Substitutions in a nanobody designed against an IS200/IS605 family transposase

Target, an IS200/IS605 family transposase from Phycisphaerae: MPRNVYWELHYHFVWRTKDNSPMLAPAVEQLTHKFLVHRALQTPEAIVHAVGGIEDHVHMAVSLPPTVQLAEWVGDLKGATSHHINHGPSGPGALAWQTGYGVVSFGKRDLPWVVEYVRNQREHHAAGRVQDRLERITQMEVSPPEGEPC

Starting nanobody, numbered sequentially rather than by antibody convention: QVQLQESGGGLVQAGESLRLSCAASGGTFSLYYMGWFRQAPGKEREFVASITGSGTTSYAMDFVKGRFTISRDNSKNTLYLQMNSLKPEDTAVYYCAAARFLLRDGDTEFVDYWGQGTQVTVSS

Nothing was assayed; all structures and effects on binding were computed.

1. The starting nanobody was the first template, and three CDR3 residues were changed together: Phe101 to Leu, Arg104 to Ile and Glu109 to Gly. On the target, Phe101 had packed against Val37 and Val48, Arg104 had lain near the like-charged Arg119, and Glu109 had formed a salt bridge with Lys34. Binding-wise, this candidate was predicted to be impaired. It could not be placed reliably on the target. Lost packing or the lost salt bridge may have contributed, but the effects were inseparable.

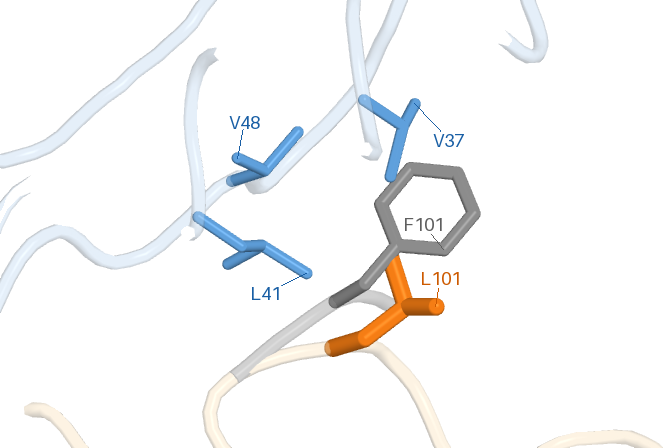
Phe101 to Leu, with the old side chain gray, the new one orange, and target Val37, Leu41 and Val48 blue. The close-ups each come from a single predicted structure, whose polar contacts are dashed; a bond that most other predictions lack is treated as absent in the text.

2. Phe101, the partner of target Val37 and Val48, was changed to Pro alone. Predicted affinity fell far below the template's, and no dependable complex emerged. Proline probably could not fill the aromatic ring's space, and may have distorted the loop.

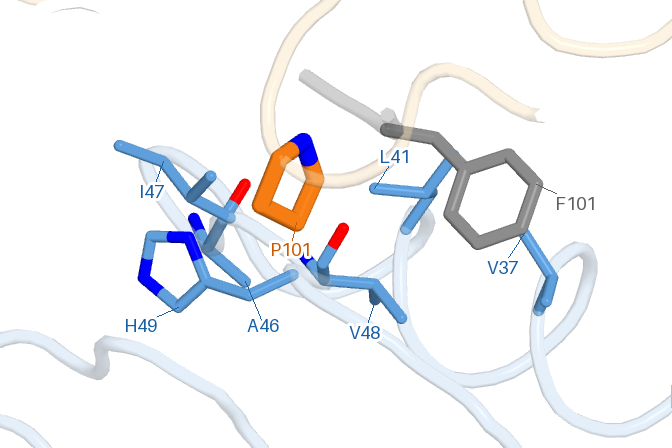
Phe101 to Pro, overlaid on the template's pose near target Val37, Leu41 and Val48.

3. Tyr59 in CDR2, which had no lasting target contact, was changed to Glu. The computed verdict was an improved binder. Glu59 formed a salt bridge with target Arg119, suggesting that this basic helix residue welcomed an acidic partner. The candidate became the template.

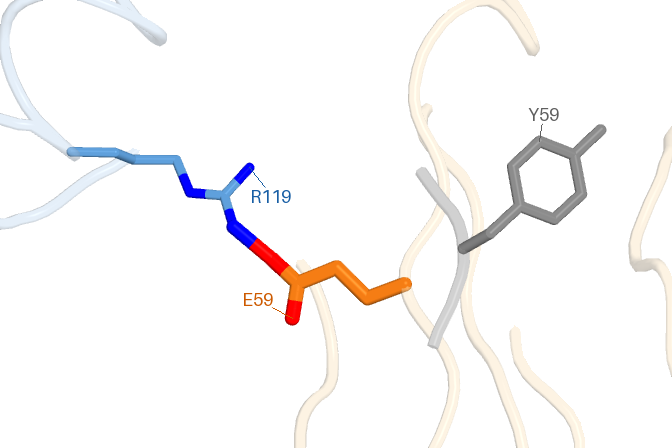
Tyr59 to Glu, with target Arg119.

4. This candidate combined Leu31 to Val and Tyr33 to Ile in CDR1 with Phe110 to Tyr in CDR3. On the target, Leu31 had grazed Ile47, Tyr33 had packed against Ile47 and His49 and hydrogen-bonded to the latter, and Phe110 had rested on Lys34, Val37, His38 and Leu41. Modelled binding was severely impaired, and the arrangement of the complex was uncertain. Isoleucine could not supply Tyr33's side-chain hydrogen bond, although no single substitution could be blamed.

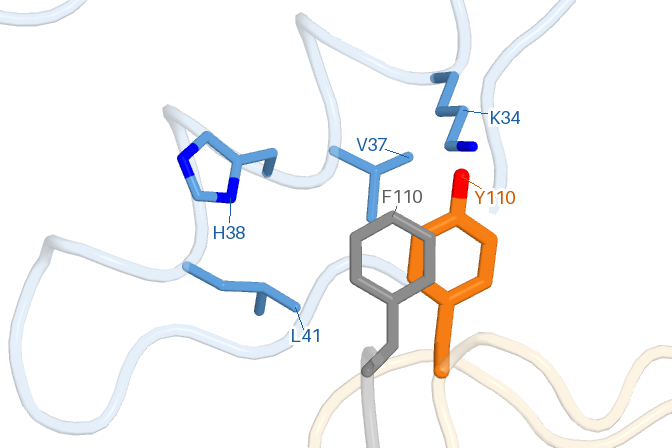
Phe110 to Tyr, with target Lys34, Val37, His38 and Leu41.

5. Arg100 in CDR3 was changed to Gln. The arginine had hydrogen-bonded to the target backbone at Leu41, Thr43 and Ala46 and packed against Leu41, while its own backbone paired with target Val48. Expected affinity declined steeply, with no reliable placement. Shorter and uncharged, glutamine probably could not engage the carbonyl oxygens where the target's helix ran into a loop.

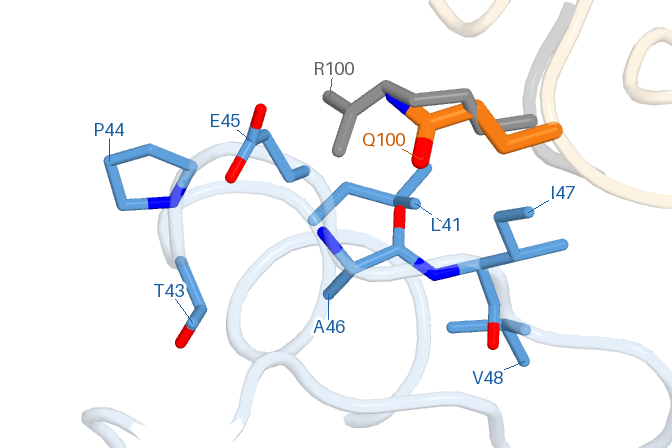
Arg100 to Gln, overlaid on the template's pose near target Leu41, Thr43 and Ala46.

6. Phe101, lying against target Val37 and Val48, was changed to Glu. The prediction was a much poorer binder, lacking a well-defined position on the target. Burying a carboxylate between valines would be costly, and this result, like that for proline, suggested a need for hydrophobic bulk.

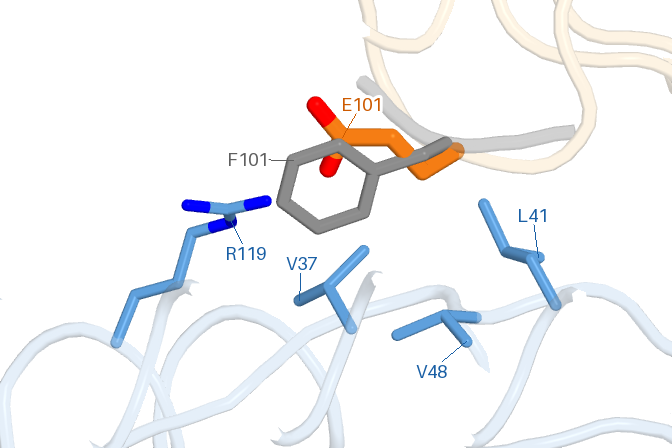
Phe101 to Glu, with target Val37, Leu41, Val48 and Arg119.

7. Leu31, only lightly in contact with target Ile47, was changed to Arg. In the model, binding improved. Arg31 packed against target Trp7 and hydrogen-bonded to its backbone, apparently because the longer side chain could reach this loop. The substitution joined Glu59 in the template.

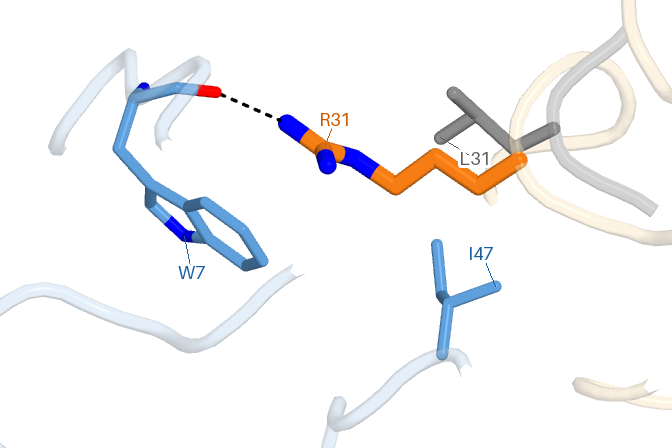
Leu31 to Arg, with target Trp7 and Ile47.

8. Arg100 was changed to Trp. Besides its hydrogen bonds, the arginine in this template had packed against target Leu41, Ala46 and Ile47. Computed affinity dropped sharply, and no trustworthy complex was obtained. A rigid indole with a single donor was presumably a poor replacement for a flexible chain bearing several.

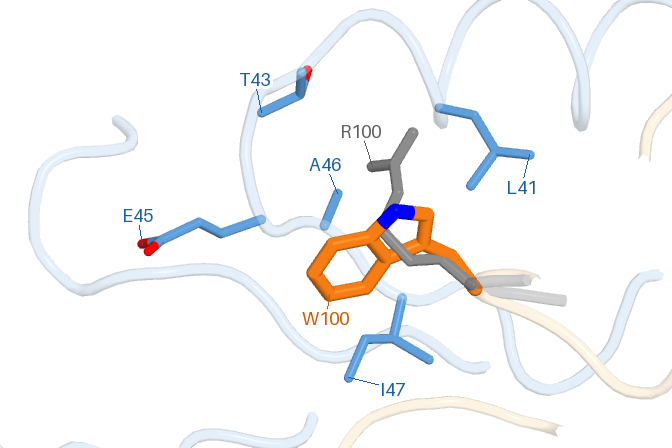
Arg100 to Trp, overlaid on the template's pose near target Leu41, Thr43 and Ala46.

9. Phe110, then packing against target Lys34, Val37 and His38, was changed to Leu. The candidate was predicted to be a roughly equivalent binder. Leu110 kept only the His38 contact. Elsewhere, Phe101 gained packing against target Leu41, and Glu59 lost its salt bridge. The contacts did not fully explain the even result, and the template was retained.

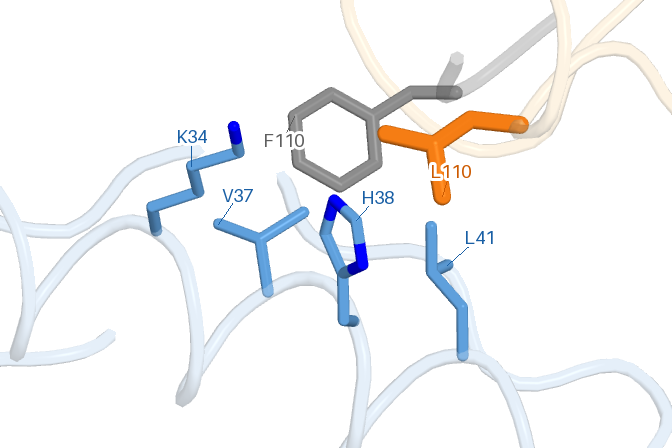
Phe110 to Leu, with target Lys34, Val37, His38 and Leu41.

10. Arg100, the donor to the target backbone at Leu41, Thr43 and Ala46, was changed to Phe. Binding was predicted to suffer greatly, and the nanobody's position became uncertain. A phenyl ring offered packing surface but no donors, which likely left those backbone groups unsatisfied.

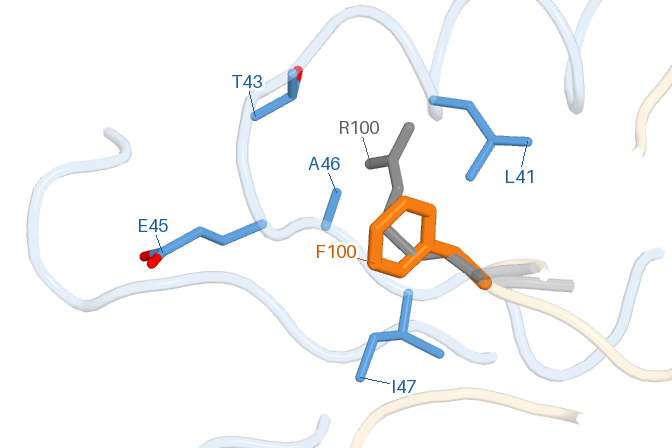
Arg100 to Phe, overlaid on the template's pose near target Leu41, Thr43 and Ala46.

11. Arg100, with the same backbone partners, was changed to Asn. Modelled affinity showed a large decline from the template, without a credible complex. Asparagine could donate hydrogen bonds, but probably lacked the reach and charge, as glutamine had.

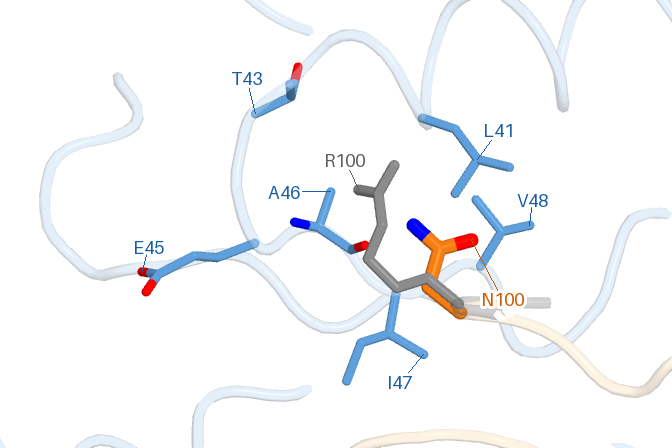
Arg100 to Asn, overlaid on the template's pose near target Leu41, Thr43 and Ala46.

12. Phe110, resting on target Lys34, Val37 and His38, was changed to Ile. The predicted verdict was a binder about equal to the template, which stayed in place. Ile110 packed against target His38 and Leu41, and Glu59 again lost its salt bridge. Together with leucine, this suggested that the helix surface accepted hydrophobic side chains without requiring a ring.

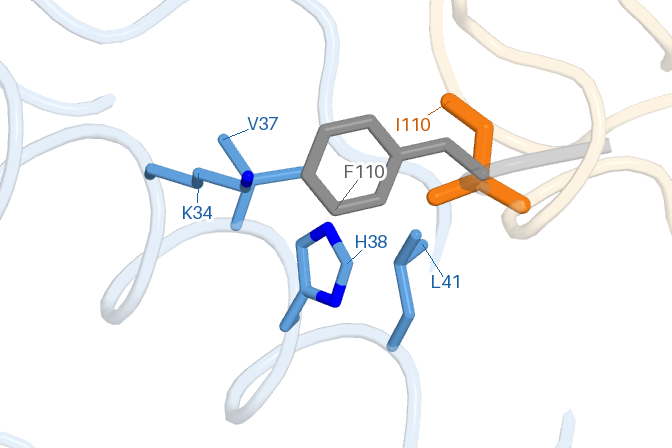
Phe110 to Ile, with target Lys34, Val37, His38 and Leu41.

13. Arg100, which combined hydrogen bonding with packing on target Leu41, Ala46 and Ile47, was changed to Leu. In computed binding, the variant was heavily impaired, and it could not be positioned with confidence. Leucine could mimic the arginine's hydrocarbon stem, but that apparently did not suffice without the charged tip.

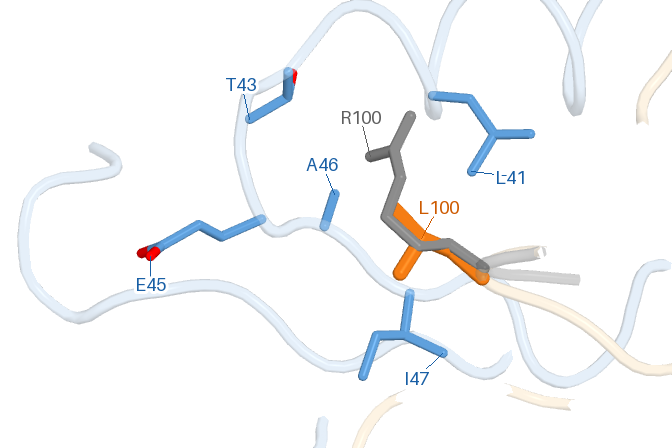
Arg100 to Leu, overlaid on the template's pose near target Leu41, Ala46 and Ile47.

14. Arg100, reaching into the target's Leu41 to Ala46 stretch, was changed to Ser. Predicted affinity lay far below the template's, and the complex was poorly defined. Serine was probably too short for either the hydrogen bonds or the packing.

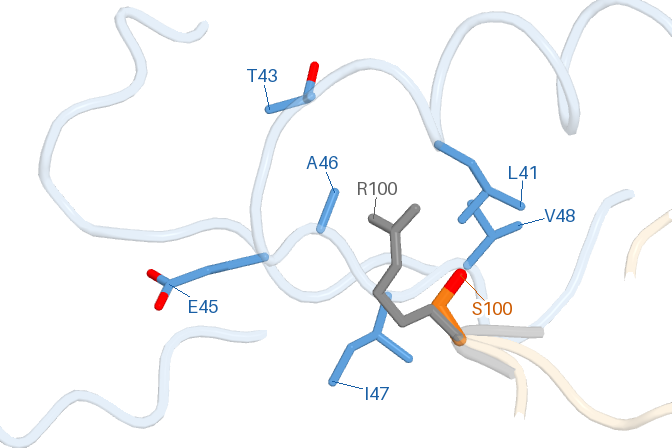
Arg100 to Ser, overlaid on the template's pose near target Leu41, Thr43 and Ala46.

15. Thr57 in CDR2, which had no persistent target contact, was changed to Leu. The model indicated an improved binder. Leu57 packed against target Pro112 and Val115, plausibly covering a hydrophobic helix patch that threonine had left unused. Leu102 also gained backbone hydrogen bonds with target Val48 and Arg119, and packed against the latter. Meanwhile, Arg31 lost its hydrogen bond to target Trp7, and Arg100 its packing on target Ala46. This candidate became the template.

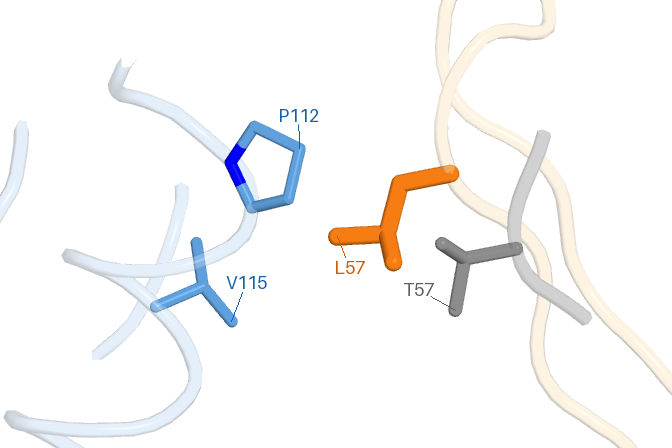
Thr57 to Leu, with target Pro112 and Val115.

16. Thr52 to Ser in CDR2 was combined with Leu102 to Ile and Arg104 to Glu in CDR3. On the target, Thr52 had brushed Leu111, Leu102 had contacted Val48 and Arg119, and Arg104 had pressed against Arg119 despite their like charges. Predicted affinity improved on the template's, and all three substitutions were kept. Ser52 still only brushed Leu111. Ile102 retained the backbone pairing with Val48 but exchanged its Arg119 contacts for packing on target His49, while Glu104 formed a salt bridge with Arg119. In addition, Thr56 packed against target Lys108 and hydrogen-bonded to its backbone, and Leu57 reached Leu111. Turning repulsion into attraction was a plausible cause, but no substitution was tested alone.

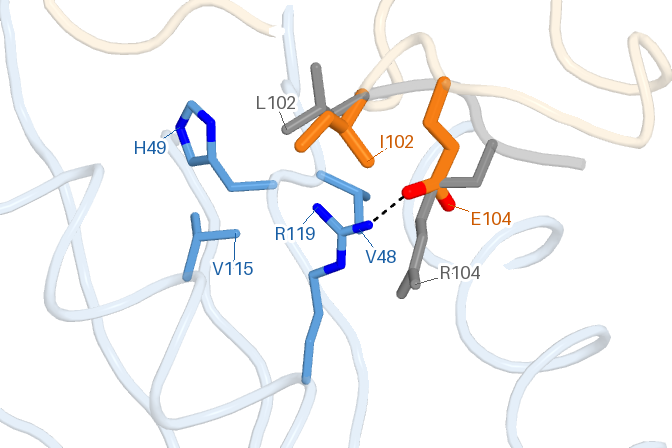
Leu102 to Ile and Arg104 to Glu, with target Val48, His49, Val115 and Arg119.

Candidate 16 was the best overall, carrying Arg31, Ser52, Leu57, Glu59, Ile102 and Glu104. Its interface was modelled with confidence, and it was predicted to bind far better than the starting nanobody.

Final sequence: QVQLQESGGGLVQAGESLRLSCAASGGTFSRYYMGWFRQAPGKEREFVASISGSGTLSEAMDFVKGRFTISRDNSKNTLYLQMNSLKPEDTAVYYCAAARFILEDGDTEFVDYWGQGTQVTVSS

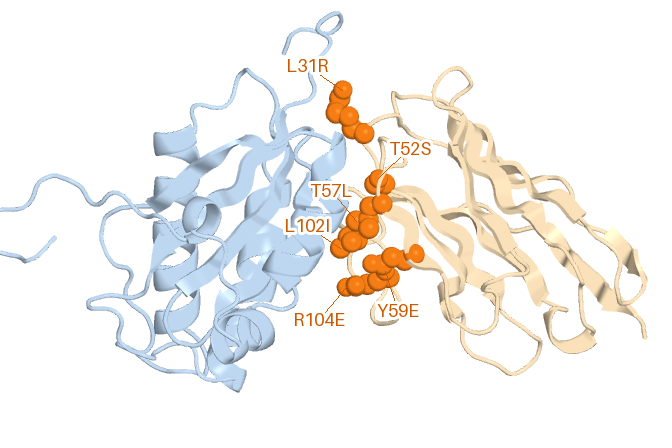
The final complex, with the target pale blue, the nanobody pale orange, and side chains differing from the start as orange spheres.

The predictions favored a binder anchored by CDR3. Position 100 called for arginine, whose length and charged donors suited the target backbone at Leu41, Thr43 and Ala46; every amide, aromatic, aliphatic or small replacement tried fared far worse. Position 101 favored phenylalanine against target Val37 and Val48, and disfavored proline and glutamate. Position 110 was more permissive, accepting Phe, Leu or Ile beside target His38. Tyr33, against target Ile47 and His49, and Glu109, paired with target Lys34, seemed worth preserving, although each was changed only in combination.

Around this core, the predictions favored a long arginine at position 31 to reach target Trp7, and a hydrophobic leucine at 57 against target Leu111, Pro112 and Val115. Facing target Arg119, they favored an acidic residue at 59 and, less certainly, an acidic rather than a basic one at 104.